The target is a Surface-adhesin protein E-like domain-containing protein from Burkholderiaceae.

Target sequence: MKRSALAGAMLAFMINGACAANWTTLIEGSTTAVYVDTSSVVHDKNLTRTRVRVVFGDPQPYSAPFPTKSMVSLWSFNCADKTWSMGETTMVGTAPGEVSVSPEYPDDYDNVVPDSMQKLVMDYVCKKS

Starting nanobody, numbered sequentially along the chain: EVQLVESGGGLVQTGDSLRLSCAASGSSFNPFSMAWFRQAPGKQRELVARVWFVFGPSYADFAKVRFTISRDTAKQTVYLQMSSLRPEDTAVYYCAVRTIRYLYWGQGTQVTVSS

Co-folded model of the target and the binder:
């Protein structure tokens, strides 16, 4: 058996499966914009995970060692329980090198609040297949 | 390092209201969230309410109607307003602060609700 046949099959899958980020706007308000990367949605058992980008009109004084202009965060939803967790989060400031990464806390789930950003994202990704 | 000082606990009667406070020292930090948890004797610790600085408040189901979490961002202080207290609310209430690297816990404040 030749290794080239196996390599060719893997190349074919990579070509057919290649994805770029596909940011879909959920909210663009005067102070905050929220986007979902629809190409990042993963359904794993009772959990649905997606990358979410939040951009602030004015940089926000958050846990990062600098005011945060934007963040990209991996959100996990339990669609059945209507709970969510904020996973790994990259926060970006306004100056070069102002980047900070927060780890995931896997057991730290909250209820999804009505009329929240989390509710909008959950409704979008839990309804999509 | 973050230090958390809870206050406002005590002995109250069924139907009373109580306001808990948690001040975070080290005023140069900016947390992701501030939260209240509680632990009754013989029970596991449970989330009562959390306020995300970006996303606003969330509540456990038992707290949605009777409790309100709020914050004073300038003072780095979180409050829990508890109304219509019941004996089953008797617990040690803990403040928790989530930052970029750590989850910090306060020492706890006792709330006791007599019938």
């Amino acid at each position: 058996m030749k290794r080239s046949a196996l390599a060719g099959a893997m190349l074919a899958f990579m070509i057919n499966g290649a994805c770029a980020a596909n940011w879909t706007t959920l909210i663009e308000g005067s102070t905050t914009a929220v986007y979902v990367d629809t190409s990042s949605v993963v359904h794993d058992k009772n959990l649905t995970r997606t990358r979410v980008r939040v951009v602030f009109g004015d940089p926000q004084p958050y846990s990062a060692p600098f005011p945060t202009k934007s963040m990209v965060s991996l959100w996990s939803f339990n669609c059945a329980d209507k709970t969510w967790s904020m996973g790994e989060t990259t926060m970006v400031g306004t100056a070069p090198g102002e980047v900070s990464v927060s780890p995931e806390y896997p057991d730290d789930y909250d209820n999804v609040v009505p009329d929240s950003m989390q509710k909008l994202v959950m409704d979008y990704v839990c309804k999509k297949s | 390092e973050v230090q958390l000082v809870e206050s406002g606990g005590g002995l109250v009667q069924t139907g009373d209201s109580l306001r808990l406070s948690c001040a975070a020292s080290g005023s140069s930090f900016n947390p992701f969230s501030m939260a209240w948890f509680r632990q009754a004797p013989g029970k596991q610790r449970e989330l009562v309410a959390r306020v995300w600085f970006v996303f606003g408040p969330s509540y456990a189901d038992f707290a949605k109607v009777r409790f309100t979490i709020s914050r004073d961002t300038a003072k780095q202080t979180v409050y829990l307003q508890m109304s219509s207290l019941r004996p089953e609310d008797t617990a040690v209430y803990y403040c928790a602060v989530r930052t970029i690297r750590y989850l910090y816990w306060g020492q706890g404040t006792q709330v006791t609700v007599s019938s």

Nothing here is measured in a lab: the structures are computed, and each outcome is judged by how a prediction model scores the interface.

What happens when the binder takes F55Y and S58G together? In its CDR2, Phe55 packs against the target's Met71, Trp75, Trp84, Met86, Met117 and Gln118, while Ser58 hydrogen-bonds to target Asp110.

Prediction: The mutant is far inferior by the score, with no reliable binding pose, so the starting design remains the baseline. Tyrosine may push a hydroxyl into a largely nonpolar pocket, and glycine gives up a hydrogen-bonding side chain, but the two effects cannot be separated.

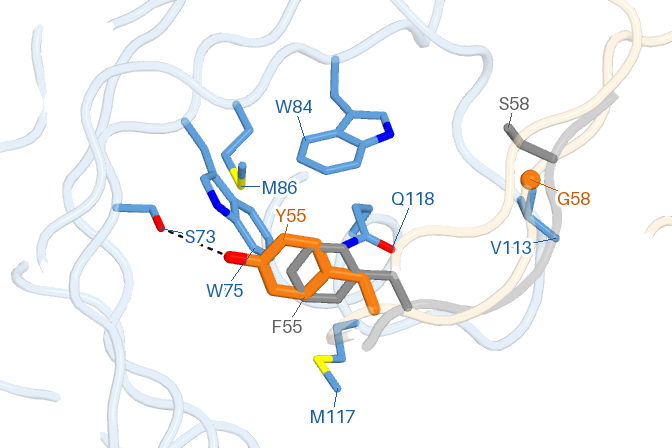
F55Y and S58G near target Trp75, Trp84, Met86 and Met117, with old side chains gray, new ones orange and target residues blue. Dashes in these pictures mark polar contacts in a single prediction; a bond that most other predictions lack is treated as absent in the text.

How does F55W alone fare in the pocket that binder Phe55 fills?

Prediction: It scores about level with the baseline and is not kept. Trp55 touches the same target residues, suggesting that the methionines and tryptophans there can accommodate a larger aromatic ring.

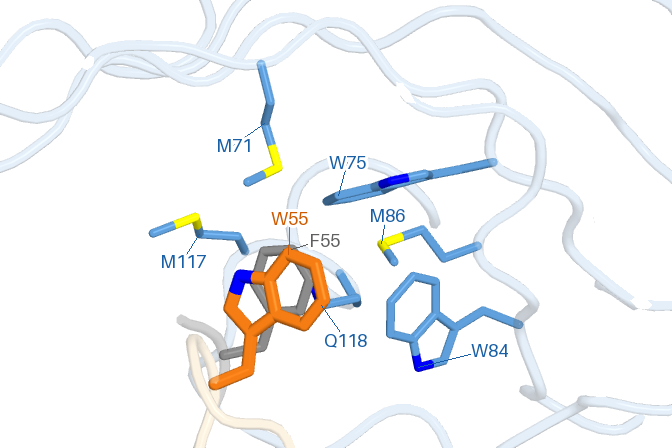
F55W among target Met71, Trp75, Trp84 and Met117.

What about F32I in CDR1, where binder Phe32 rests on target Ser63, Met86 and Met91?

Prediction: The score is essentially unchanged, and Phe32 stays. Ile32 keeps only Met91, while binder Asn30 picks up target Ala64. An aromatic ring seems dispensable here.

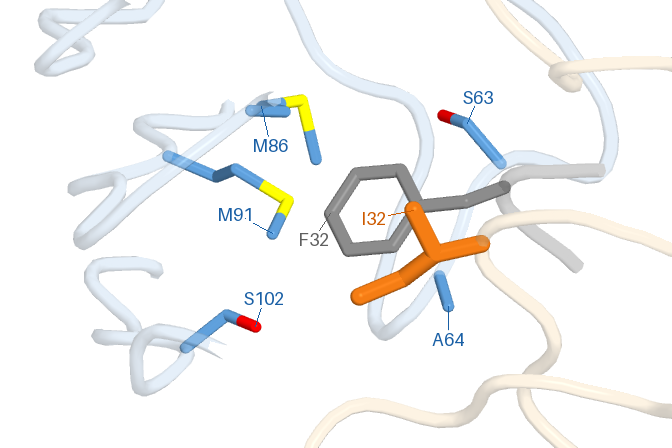
F32I with target Ser63, Met86 and Met91.

Binder Asn30, also in CDR1, packs against target Tyr62. What does N30H do?

Prediction: This mutant outperforms the baseline in silico and replaces it. His30 lies along target Ser63, Ala64 and Pro65 and hydrogen-bonds to the Ala64 backbone. A flat ring with polar nitrogens probably suits this loop by offering both packing and a hydrogen bond.

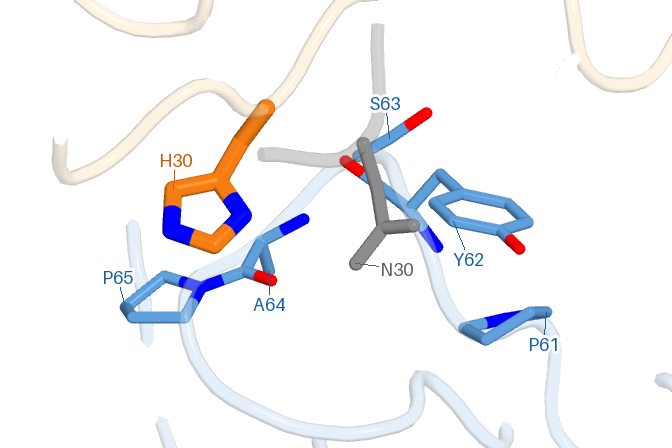
N30H beside the target loop from Pro61 to Pro65.

What follows from F55L, which puts leucine where binder Phe55 meets the target's methionines and tryptophans?

Prediction: It underperforms badly in silico, finds no dependable pose and is dropped. Hydrophobicity alone appears insufficient; the pocket may need the size and flat face of a ring.

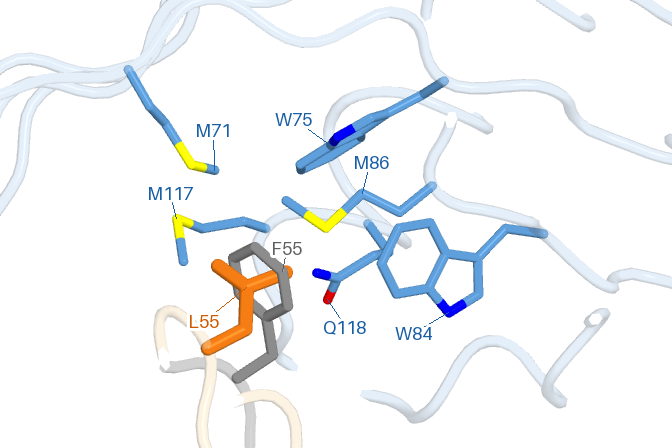
F55L among target Met71, Trp75, Trp84 and Met117.

In CDR3, binder Leu103 only grazes target Tyr105. How does L103Y compare?

Prediction: The mutant is superior by the score and becomes the baseline. Tyr103 packs against target Asp108 and hydrogen-bonds to it. The longer, hydroxyl-tipped side chain plausibly suits this polar loop better than leucine does.

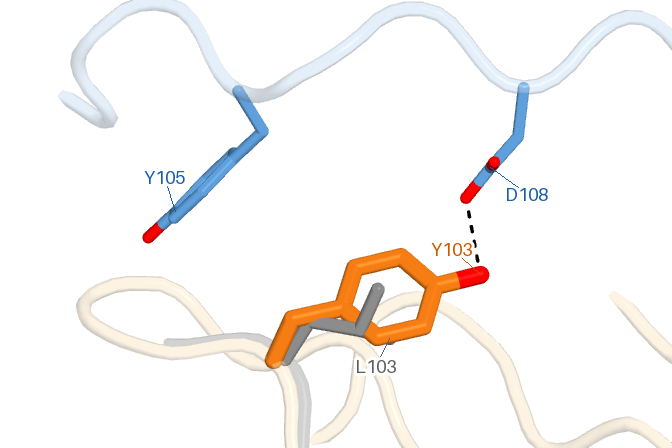
L103Y with target Tyr105 and Asp108.

Binder Phe55 now contacts target Met71, Trp75, Trp84, Met117 and Gln118. What is the effect of F55D?

Prediction: By the score it is far inferior, and no convincing complex forms, so Phe55 stays. Aspartate would leave much of the pocket empty and bury a charge among nonpolar groups.

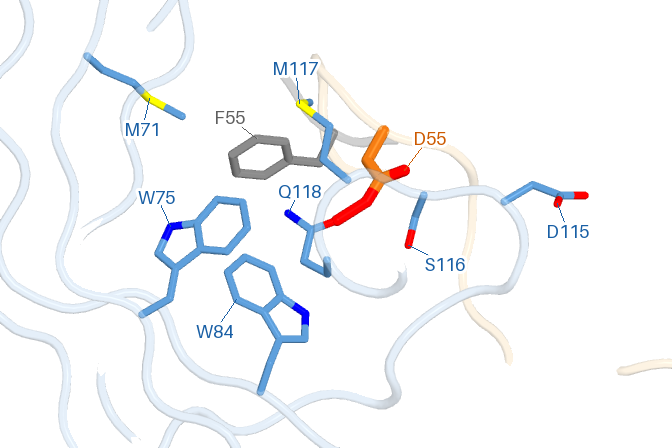
F55D near target Trp75, Trp84, Met117 and Gln118.

And F55T, which offers those same target residues a small, uncharged side chain in place of binder Phe55?

Prediction: This too underperforms heavily in silico, lacks a reliable pose and is set aside. Charge is therefore unlikely to be the whole explanation, since threonine, like leucine and aspartate, lacks the ring's bulk.

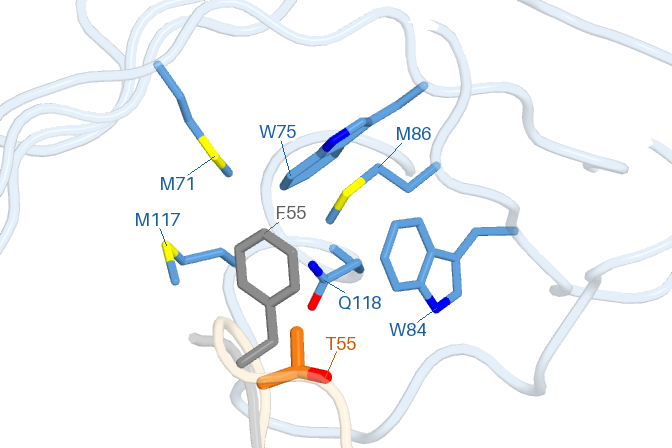
F55T among target Met71, Trp75, Trp84 and Met117.

What comes of pairing F32L with I100S? Binder Phe32 currently touches target Ser63, Met86, Thr89, Met91 and Ser102, and binder Ile100, in CDR3, packs against target Met91, Ser100 and Ser102.

Prediction: The pair outperforms the baseline in silico, and both changes carry forward. Leu32 retains Ser63, Met86 and Met91, while the binder's new Ser100 only brushes the target. Binder Arg98 gains hydrogen bonds to the backbone of target Gly87 and Pro103, and binder Leu47 packs on target Asp110, though Phe55 loses target Met71. Smaller side chains may let CDR3 settle closer, but neither change can be credited alone.

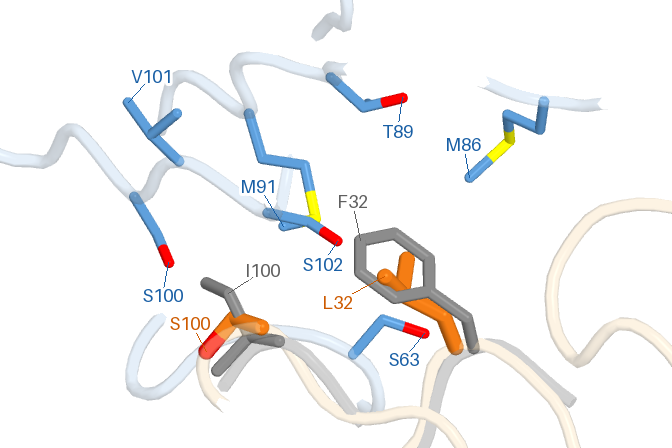
F32L and I100S with target Ser63, Met86, Met91 and Ser102.

Binder Ser33 in CDR1 makes no consistent contact with the target. What does S33G bring?

Prediction: The mutant is far inferior by the score, with no trustworthy pose, and is discarded. Contacts do not explain this; glycine may loosen the loop or remove support within the nanobody.

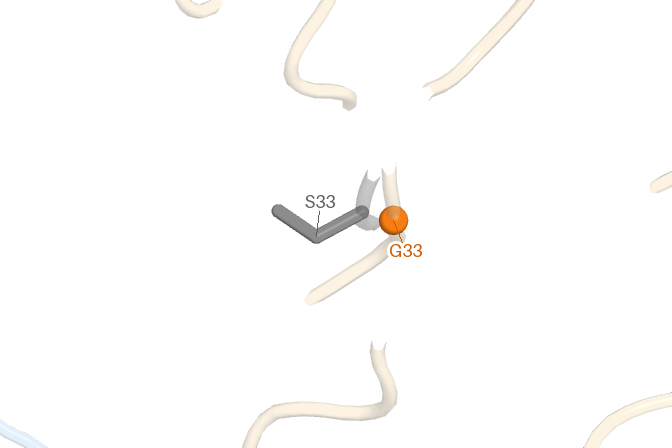
S33G, with no target residue close enough to draw.

In CDR2, binder Trp52 packs against target Trp84 and Met86 and hydrogen-bonds to target Asp110. How does W52A fare?

Prediction: It underperforms severely in silico and yields no credible complex, so Trp52 stays. Alanine supplies neither the broad indole surface nor its NH donor, which together probably link the target's nonpolar strand to its acidic loop.

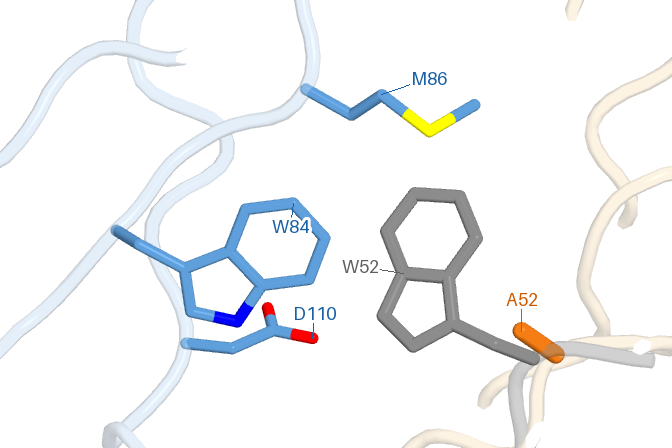
W52A, laid onto the earlier design's pose, with target Trp84, Met86 and Asp110.

The backbone of binder Pro31 in CDR1 hydrogen-bonds to target Ser63. What happens with P31I?

Prediction: The result is inferior by the score, and Pro31 is retained. Ile31 keeps that bond and even adds a backbone-to-backbone bond with target Tyr62, so its contacts do not account for the decline. Proline's rigidity may help shape the loop.

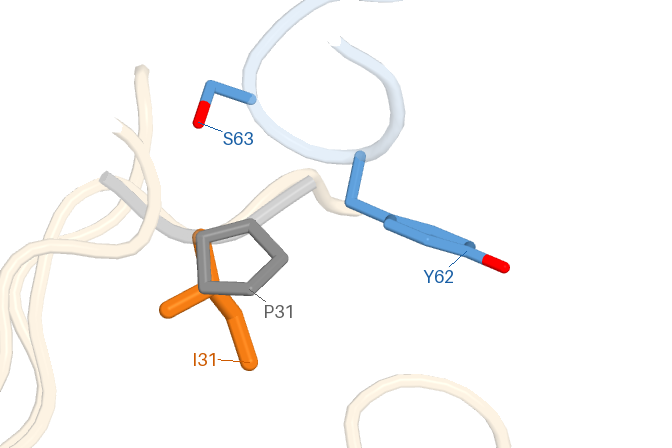
P31I with target Tyr62 and Ser63.

What about V54P in CDR2, where binder Val54 leans on target Phe56?

Prediction: The mutant underperforms by a wide margin in silico, has no dependable pose and is rejected. Proline restricts the backbone and removes its NH, which could distort the turn that presents binder Phe55.

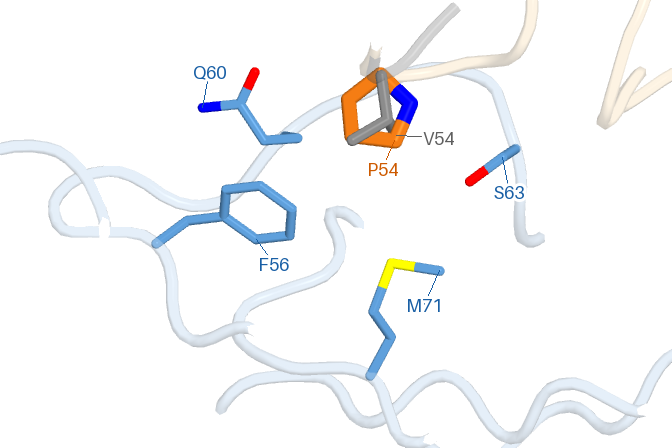
V54P with target Phe56, Gln60, Ser63 and Met71.

Binder Tyr102 in CDR3 has no stable target contact in the current baseline. What does Y102G do?

Prediction: Superior by the score, this mutant becomes the baseline. The Gly102 backbone hydrogen-bonds to target Tyr105, and binder Leu32 and Ser100 both pack against target Ser102. Meanwhile Leu32 leaves target Ser63, and binder Tyr103 loses its contacts with target Asp108, so those seem dispensable. Glycine's flexibility may let CDR3 fit the target more closely.

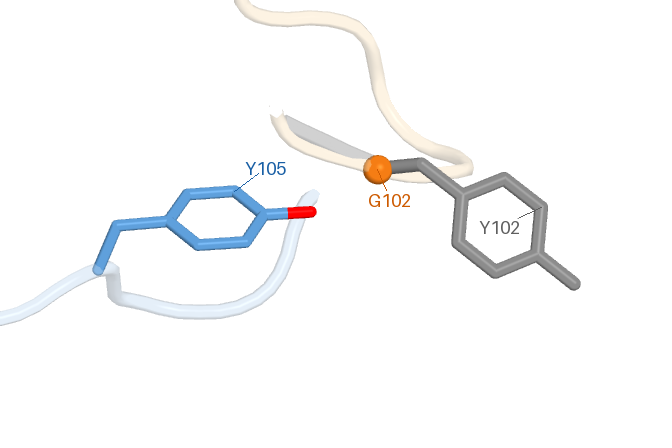
Y102G beside target Tyr105.

Binder Tyr59 in CDR2 hydrogen-bonds through its backbone to target Asn111. How does Y59F compare?

Prediction: The score hardly moves, and Tyr59 stays. Phe59 makes the same backbone bond, so the hydroxyl apparently contributes little.

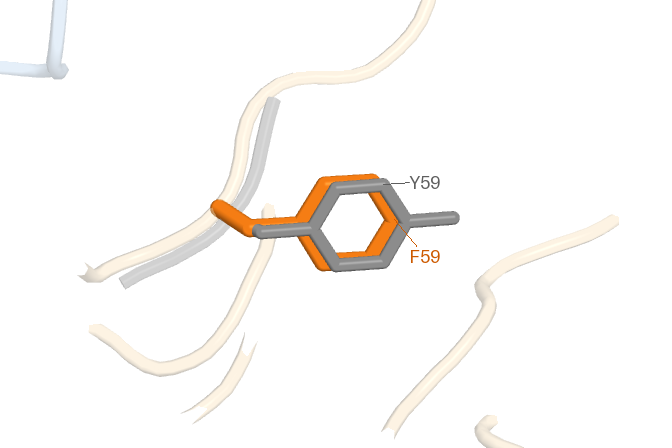
Y59F, with no target residue close enough to draw.

What is the effect of F55K, with binder Phe55 packed against target Met71, Trp75, Trp84 and Met117?

Prediction: It is far inferior by the score, gives no reliable pose and is not adopted. Although lysine can pair with aromatic rings, here it would probably bury a charge without matching phenylalanine's shape.

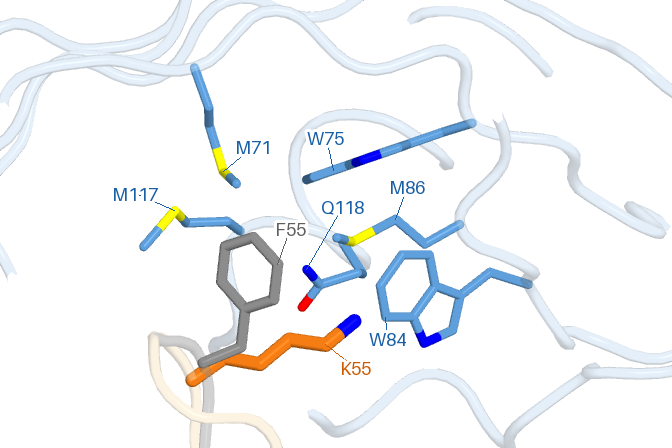
F55K, laid onto the earlier design's pose, among target Met71, Trp75, Trp84 and Met117.

The best design overall carries N30H, F32L, I100S, Y102G and L103Y. It far outperforms the starting nanobody in silico, and its interface is predicted with confidence.

Final sequence: EVQLVESGGGLVQTGDSLRLSCAASGSSFHPLSMAWFRQAPGKQRELVARVWFVFGPSYADFAKVRFTISRDTAKQTVYLQMSSLRPEDTAVYYCAVRTSRGYYWGQGTQVTVSS

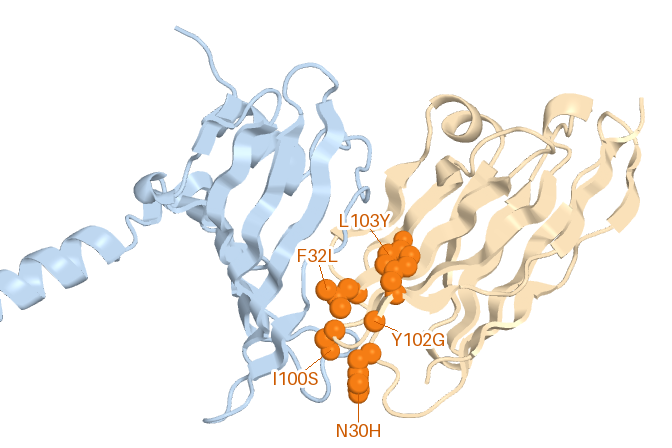
The whole final complex, with the target pale blue, the binder pale orange and the side chains that differ from the start as orange spheres.

What, then, does this target want from a binder? The predictions favor a large, nonpolar aromatic at binder position 55, either phenylalanine or tryptophan, in the pocket of target Met71, Trp75, Trp84 and Met117. They also favor Trp52 bridging target Trp84, Met86 and Asp110. Around that core, the modelled binder meets the target's acidic loop with polar groups: Arg50 forms salt bridges to target Asp108 and Asp110, Ser58 bonds to Asp110, and Asp61 and the Tyr59 backbone bond to Asn111.

In CDR1, the predictions favor His30 along the target's Ser63 to Pro65 loop, a rigid Pro31, and a hydrophobic residue at 32 against target Met91. In CDR3, they favor Gly102 and Tyr103 beside target Tyr105, with Arg98 bonding to the target backbone. A small Ser100 is favored too, though tested only together with Leu32.

The predictions argue against small, aliphatic or charged side chains at binder position 55, the combination of F55Y and S58G, alanine at 52, proline at 54, isoleucine at 31 and glycine at 33. Even a residue with no steady target contact can matter greatly to predicted binding.